# Fitting a minibinder to the surface of FliS

The surface this binder covers has a hydrophobic patch formed by neighbouring helices, charged residues around its rim, and a tryptophan-bearing loop to one side. It belongs to FliS, a flagellar export chaperone from Gemmataceae. Every structure and binding outcome here was computed, not measured.

Target sequence: MNPYRRYQQQSEPATGWTRMDLLLALYDKALERLDKAEAALQARDQAGAVTLLLKAQQIVMALAEGVRVEVNPEVNGNILRLYEYAAHELARADLEGVGNVRKVLRTLREGFEAVRAEGNAMERDGRLTPMSHAAVVAATA

Starting binder: SVREQIIATIEKIKALLDADPGKYSKEQHATYKKLTDQFKKADKDGDEAALEKILESLKLLYVLVNS

Folding the sequences together gives this model.
């Protein structure tokens, strides 16, 4: 760790997250819950795993509620179907379900992260949002 | 209404943050302040599109702090 970087971070105030930052934070928390649930299942702690998977499912359901299908029906419809699939797989409460949900969440996270990065770059350049990035997210479904 | 949902969501988040402030990161606290400030301005301006976006962000923050 760079000591100079740590000093700078300690002096800087928190500025708050954007909506995209919040989405990415939710994906990261759900993935953390999955990793811990996997460990619990491997340790034969079924009750601990179910608790963690219920918390992951709450995140998935909240993300699904936020999908506005009318804005981009093909892309957002595919995303909603992926969230519905993930919620179903979490209910299995087994290692296969955890693995399936992890893959879905990583894929969606990569798509949203790419959209945020390009949006930030376009703001610096002052320009257009390409429609193809929404299509990339849909294609990963 | 969107305004009523915003107020209810702010109250839920505030209750969690106030009950145990040290449980939550500086970023979570700052995001709460940013969104409440944005709500006050959008509400004053009658900016319905901004209110909808603010509600979406507040719902995400609530899930993050509550899960």
């Amino acid at each position: 760790m760079n000591p100079y970087r740590r000093y700078q971070q300690q002096s800087e105030p928190a500025t708050g997250w954007t909506r995209m930052d919040l989405l990415l934070a939710l994906y990261d928390k759900a993935l953390e819950r999955l990793d811990k649930a996997e460990a619990a299942l491997q340790a034969r702690d079924q009750a601990g795993a179910v608790t963690l998977l219920l918390k992951a499912q709450q995140i998935v359901m909240a993300l699904a509620e936020g999908v506005r299908v009318e804005v981009n029906p093909e892309v957002n419809g595919n995303i909603l179907r992926l969230y519905e699939y993930a919620a179903h797989e979490l209910a299995r409460a087994d290692l296969e379900g955890v693995g399936n949900v992890r893959k879905v969440l990583r894929t969606l996270r990569e798509g949203f992260e790419a959209v945020r990065a390009e949006g930030n770059a376009m703001e610096r350049d002052g320009r257009l949002t390409p429609m193809s990035h929404a299509a990339v997210v849909a294609a990963t479904a | 209404s969107v305004r009523e949902q915003i107020i209810a969501t702010i109250e839920k988040i505030k209750a969690l943050l106030d009950a145990d402030p040290g449980k939550y990161s500086k970023e979570q606290h700052a995001t709460y302040k940013k969104l409440t400030d944005q709500f006050k301005k959008a509400d004053k301006d009658g900016d319905e599109a901004a209110l909808e976006k603010i509600l979406e962000s507040l719902k995400l923050l609530y899930v993050l702090v509550n899960s």

The 67-residue binder set helix 2 against the loop and helix 3 across the patch. Each variant was made from, and compared with, the current lead, initially this starting design.

## Helix 3 and the hydrophobic patch

Predicted binding after E27->L/L64->G was sharply reduced. Binder E27 had rested on target W17, and binder L64 on target W17, A25 and L26. The variant could not be placed reliably. Glycine removes a side chain and tends to loosen helices, a plausible cause, though either replacement could have contributed.

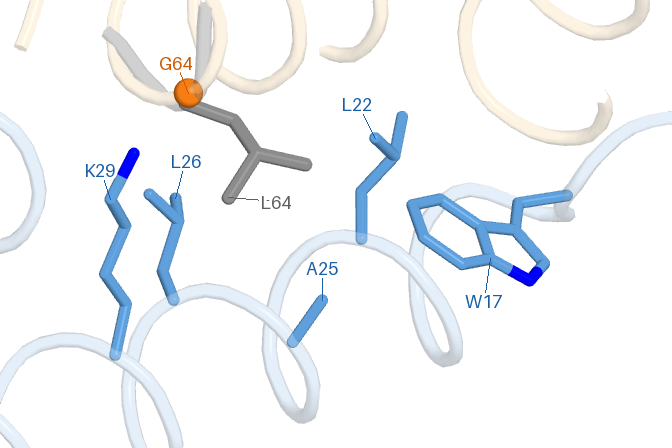
L64->G overlaid on the earlier pose, with the old side chain in gray, the new residue in orange, and target W17, A25 and L26 in blue. Throughout, dashed lines are the polar contacts of just the one model drawn; only those that persist from model to model count as bonds in the text.

With Q28->L/V63->Y applied, modelled binding was weaker. Binder position 28 lost its contact with target W17. The valine had touched target L26, I59 and A62, whereas tyrosine reached only A62, suggesting that the ring fitted poorly.

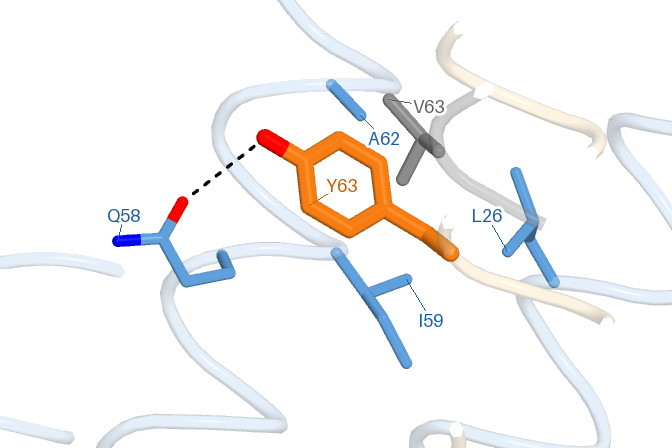
V63->Y beside target L26, Q58, I59 and A62.

In silico, K26->V/L64->I lowered affinity greatly. Binder V26 settled against target A14, which the lysine had only grazed, and I64 kept the leucine's contacts while adding target L22. These contacts do not explain the loss.

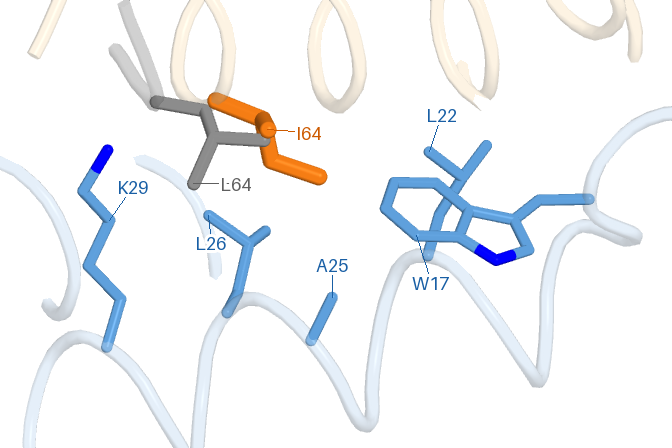
L64->I among target W17, L22, A25, L26 and K29.

K53->R/L60->W was a predicted gain for binding, and this variant became the current lead. Binder W60 kept the leucine's contacts with target L22, L23 and L26, reached A62 and H133, and hydrogen-bonded to the A62 backbone. Binder position 53, previously without a steady partner, met target P130, although binder T31 and V63 lost some packing. Tryptophan's broad ring and NH donor may suit this patch, but the arginine could share the credit.

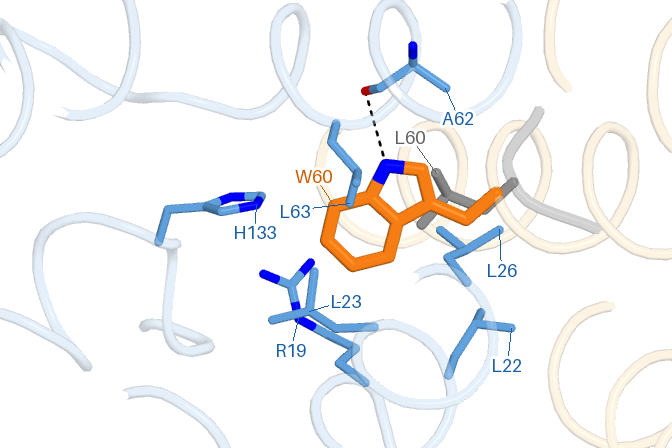
L60->W with target L22, L23, L26, A62 and H133.

The computed binding outlook for R53->M/L64->E was strongly negative. Binder R53 had touched target P130, and binder L64 had lain against target W17, A25, L26 and K29. No dependable pose emerged, perhaps because a carboxylate is costly to bury among mostly nonpolar neighbours.

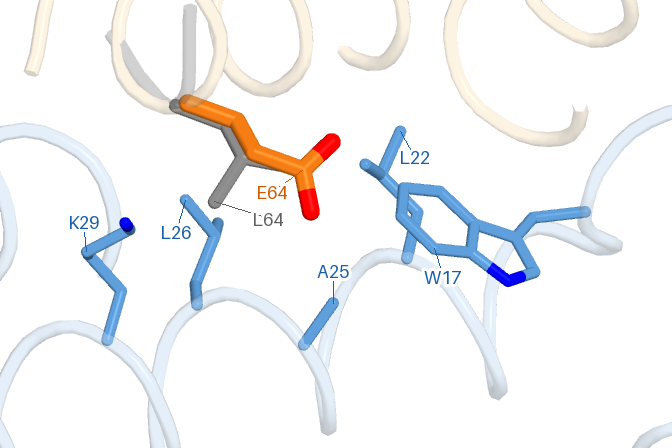
L64->E overlaid on the earlier pose, near target W17, A25, L26 and K29.

V63->G/L64->R was predicted to leave the binder holding FliS far less tightly. Binder V63 had contacted target Q58 and I59 in the current lead. The new arrangement was uncertain, but removing that side chain and putting a charge next door probably disrupted the hydrophobic face of helix 3.

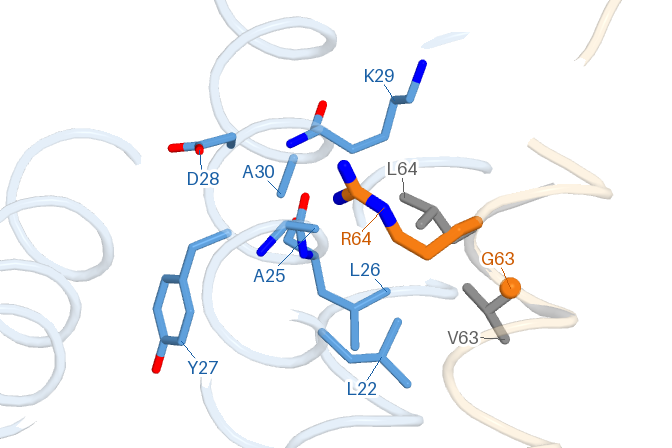
V63->G/L64->R overlaid on the earlier pose, near target L22, A25, L26 and K29.

Modelled binding after K59->H/L64->E fell steeply, again without a trustworthy pose. Binder K59 had formed a salt bridge with target E65, which a mostly neutral histidine would struggle to keep. Glutamate also brought charge back to the leucine's nonpolar site.

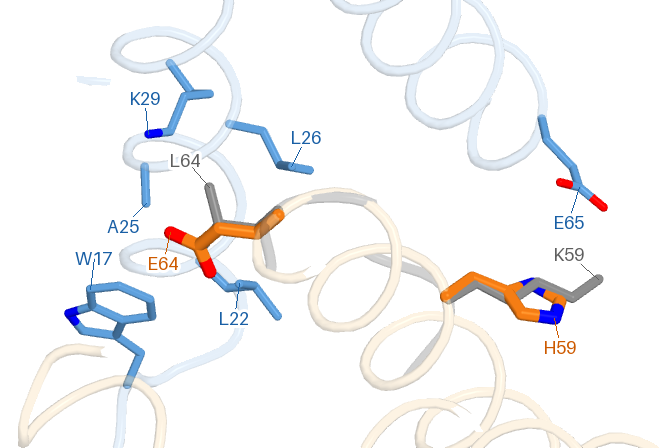
K59->H/L64->E overlaid on the earlier pose, with target W17, L26, K29 and E65.

## Helix 2 and the tryptophan loop

With A30->L/T31->N applied, predicted binding was much weaker. Binder A30 had nestled against target A14 and T15, but leucine only brushed A14. Binder N31 preserved the threonine's packing on target W17 and its hydrogen bond to that backbone. Elsewhere, some contacts formed, but binder K34 lost target G16 and binder W60 lost target A62, so the disturbance may have spread beyond the loop.

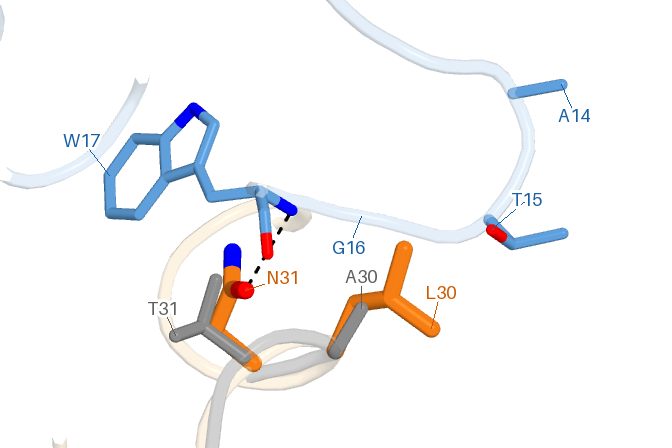
A30->L/T31->N against target A14, T15, G16 and W17.

In silico, T31->I lowered affinity. Isoleucine touched target W17 and L22 but had no hydroxyl to bond with the W17 backbone. The binder shifted and lost contacts with target T15, G16 and P130, suggesting that the hydrogen bond had helped position it.

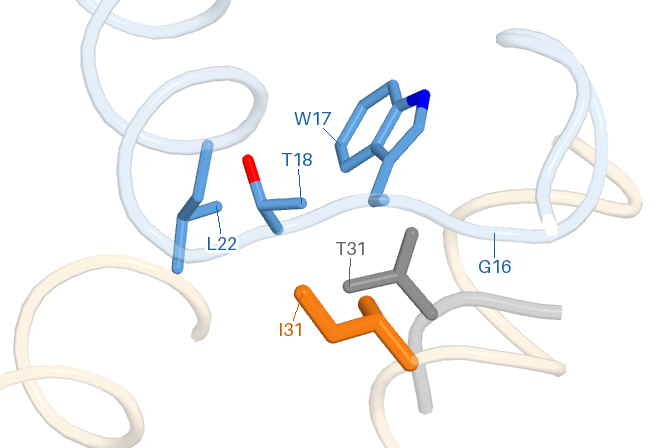
T31->I beside target G16, W17, T18 and L22.

## From the central patch to the binder's C-terminus

W60->V was a large predicted loss for binding. Valine retained target L22 and L26 and picked up M131, but gave up L23, H133 and A62, including the hydrogen bond. As a lone replacement, it supported the idea that this site favors a side chain with more reach.

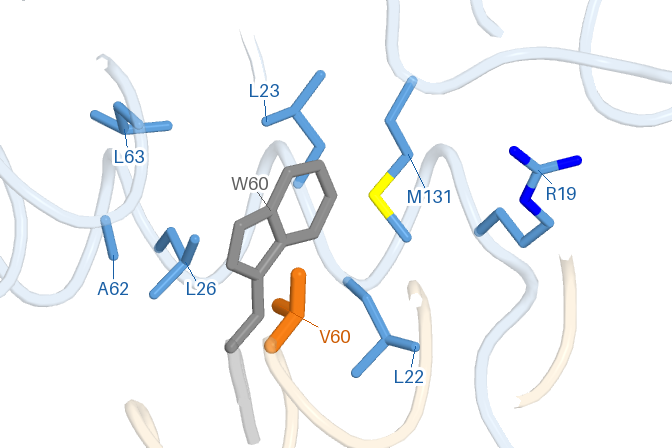
W60->V among target L22, L23, L26, A62 and M131.

For S67->N, the computed binding outlook was strongly positive. The binder's terminal serine had hydrogen-bonded to target R33. Asparagine bonded to R33 through its own backbone and also lay against target K55, Q58 and I59, while binder V63 regained target L26 and A62. Better seating of this end apparently outweighed losses that included binder E56's salt bridge to target R19 and binder W60's hydrogen bond. N67 joined R53 and W60 in the current lead.

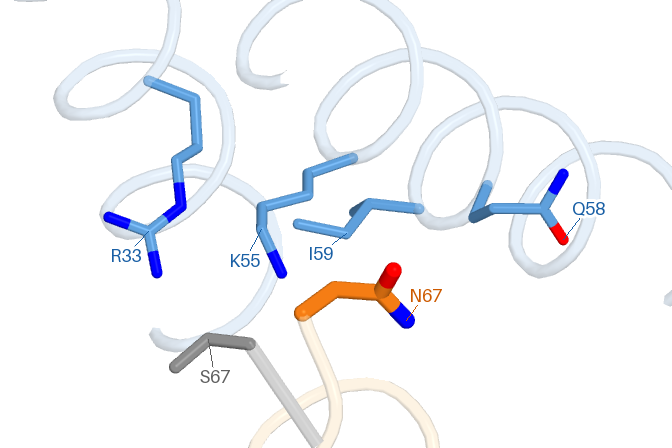
S67->N with target R33, K55, Q58 and I59.

A30->L/L64->V was expected to leave the binder attached less tightly. Binder position 30 traded packing on target A14 for a glancing touch on G16. Binder V64 kept most of the leucine's contacts, including its backbone's hydrogen bond to target K29, but no longer packed against that lysine. Either loss could have mattered.

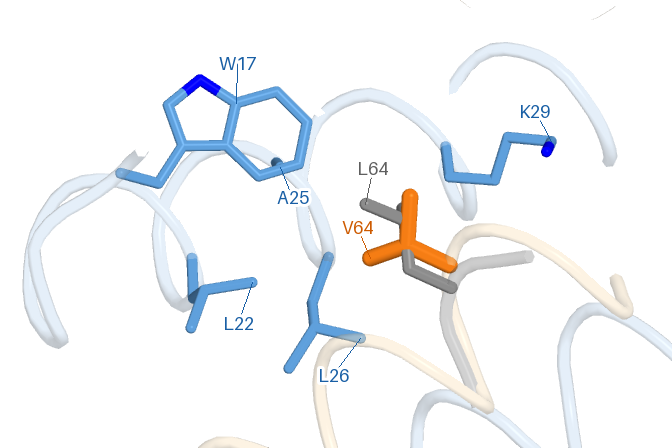
L64->V near target W17, A25, L26 and K29.

Predicted binding after L61->S/N67->L dropped heavily, and the complex could not be modelled with confidence. Binder L61 had covered target L22, while binder N67 had engaged target R33, K55, Q58 and I59. Serine offers little hydrophobic surface, and leucine may be a poor match for the charged rim.

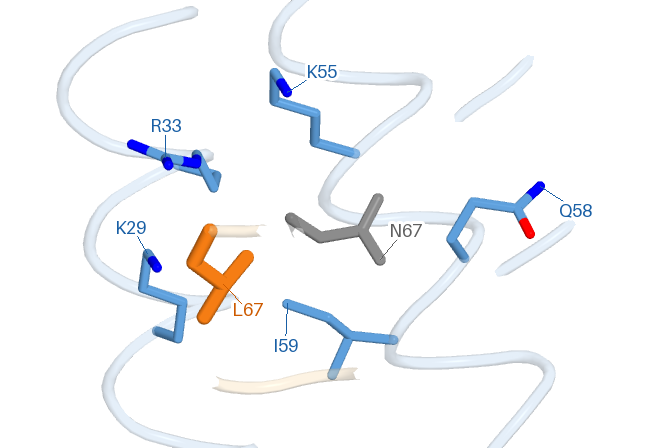
N67->L overlaid on the earlier pose, with target R33, K55, Q58 and I59.

## The patch and its charged rim

With I6->A/S57->N applied, modelled binding was enhanced, and both replacements entered the current lead. Binder S57 had scarcely reached target R19 and L22, whereas the longer asparagine packed against both and hydrogen-bonded to R19. Binder E56's salt bridge and binder W60's hydrogen bond returned, and binder R53 no longer sat near the like charge of target R19. Binder position 6 had no steady target contact before or after, so N57 seems the likelier cause, though it was never tried alone.

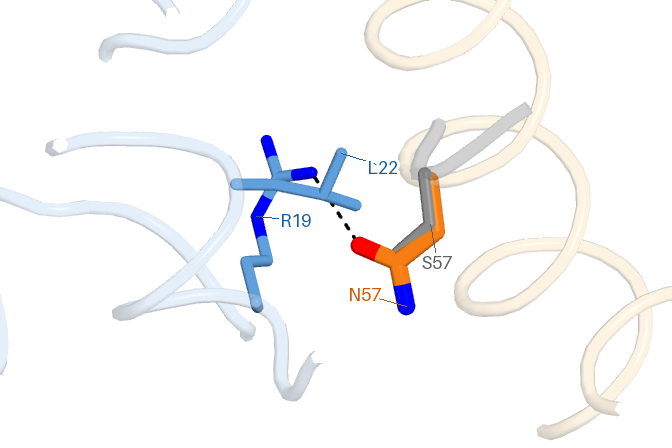
S57->N beside target R19 and L22.

In silico, W60->L/V63->W cut affinity severely. Binder L60 held target L22, L23 and L26 but lost R19, A62 and L63, along with the hydrogen bond. Binder W63 touched only target A62, giving up L26 and I59. A large ring apparently could not do the same job one helical turn along.

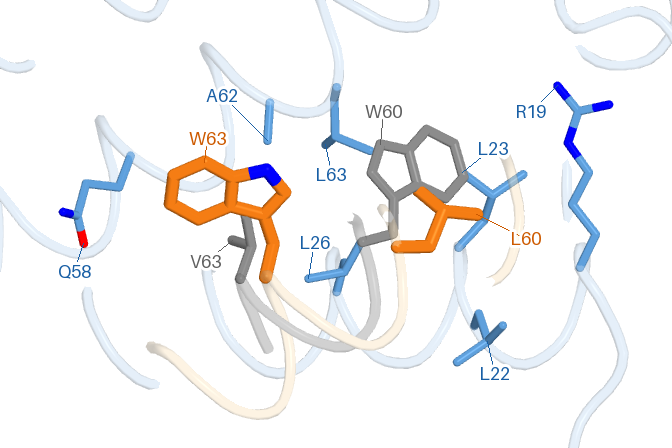
W60->L/V63->W with target R19, L22, L23, L26, A62 and L63.

V63->Y/N67->Y was a major predicted loss for binding. As before, tyrosine at binder position 63 lost target L26 and I59. Binder Y67 kept its backbone bond to target R33 but lacked the asparagine's other hydrogen bonds to R33 and K55 and its packing on K29 and I59. The two rings may have been too bulky to seat closely.

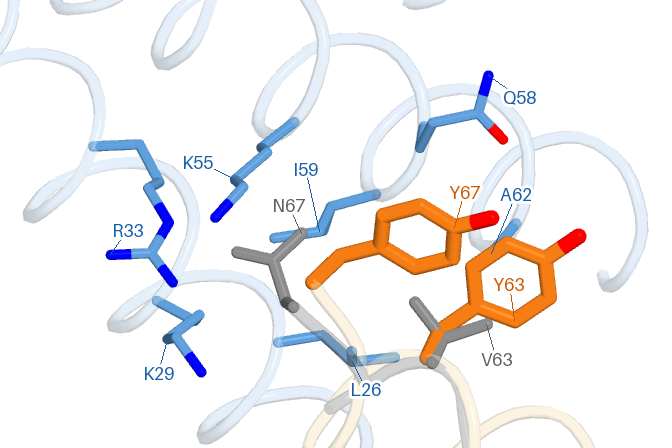
V63->Y/N67->Y among target L26, K29, R33, K55, I59 and A62.

## The whole interface

The best design carried I6->A/K53->R/S57->N/L60->W/S67->N. It was predicted to bind far better than the start, with a confidently modelled interface.

Final binder: SVREQAIATIEKIKALLDADPGKYSKEQHATYKKLTDQFKKADKDGDEAALERILENLKWLYVLVNN

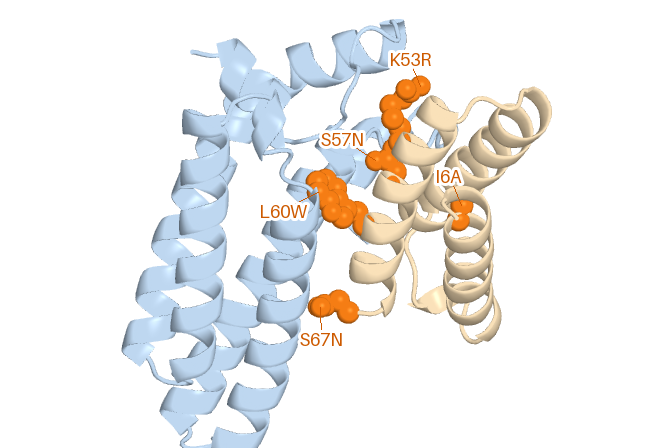
The final complex, with FliS in pale blue, the binder in pale orange, and side chains that differ from the start as orange spheres.

The predictions favor a binder with a closely fitted hydrophobic face: tryptophan at 60 spanning target L22, L23, L26 and A62, compact valine at 63, and leucines at 61 and 64. Around that face, they favor modest polar side chains, with threonine at 31 bonding to the target W17 backbone, asparagine at 57 meeting target R19, and asparagine at 67 engaging target R33 and K55. Binder E56 and K59 supplied salt bridges at the rim.

They disfavor valine at binder position 60 and isoleucine at 31, each tried alone. Aromatic rings or glycine at 63, leucine at 30, large hydrophobic residues at 67, and glycine, charged or beta-branched residues at 64 also look worth avoiding, although that evidence came entirely from paired replacements.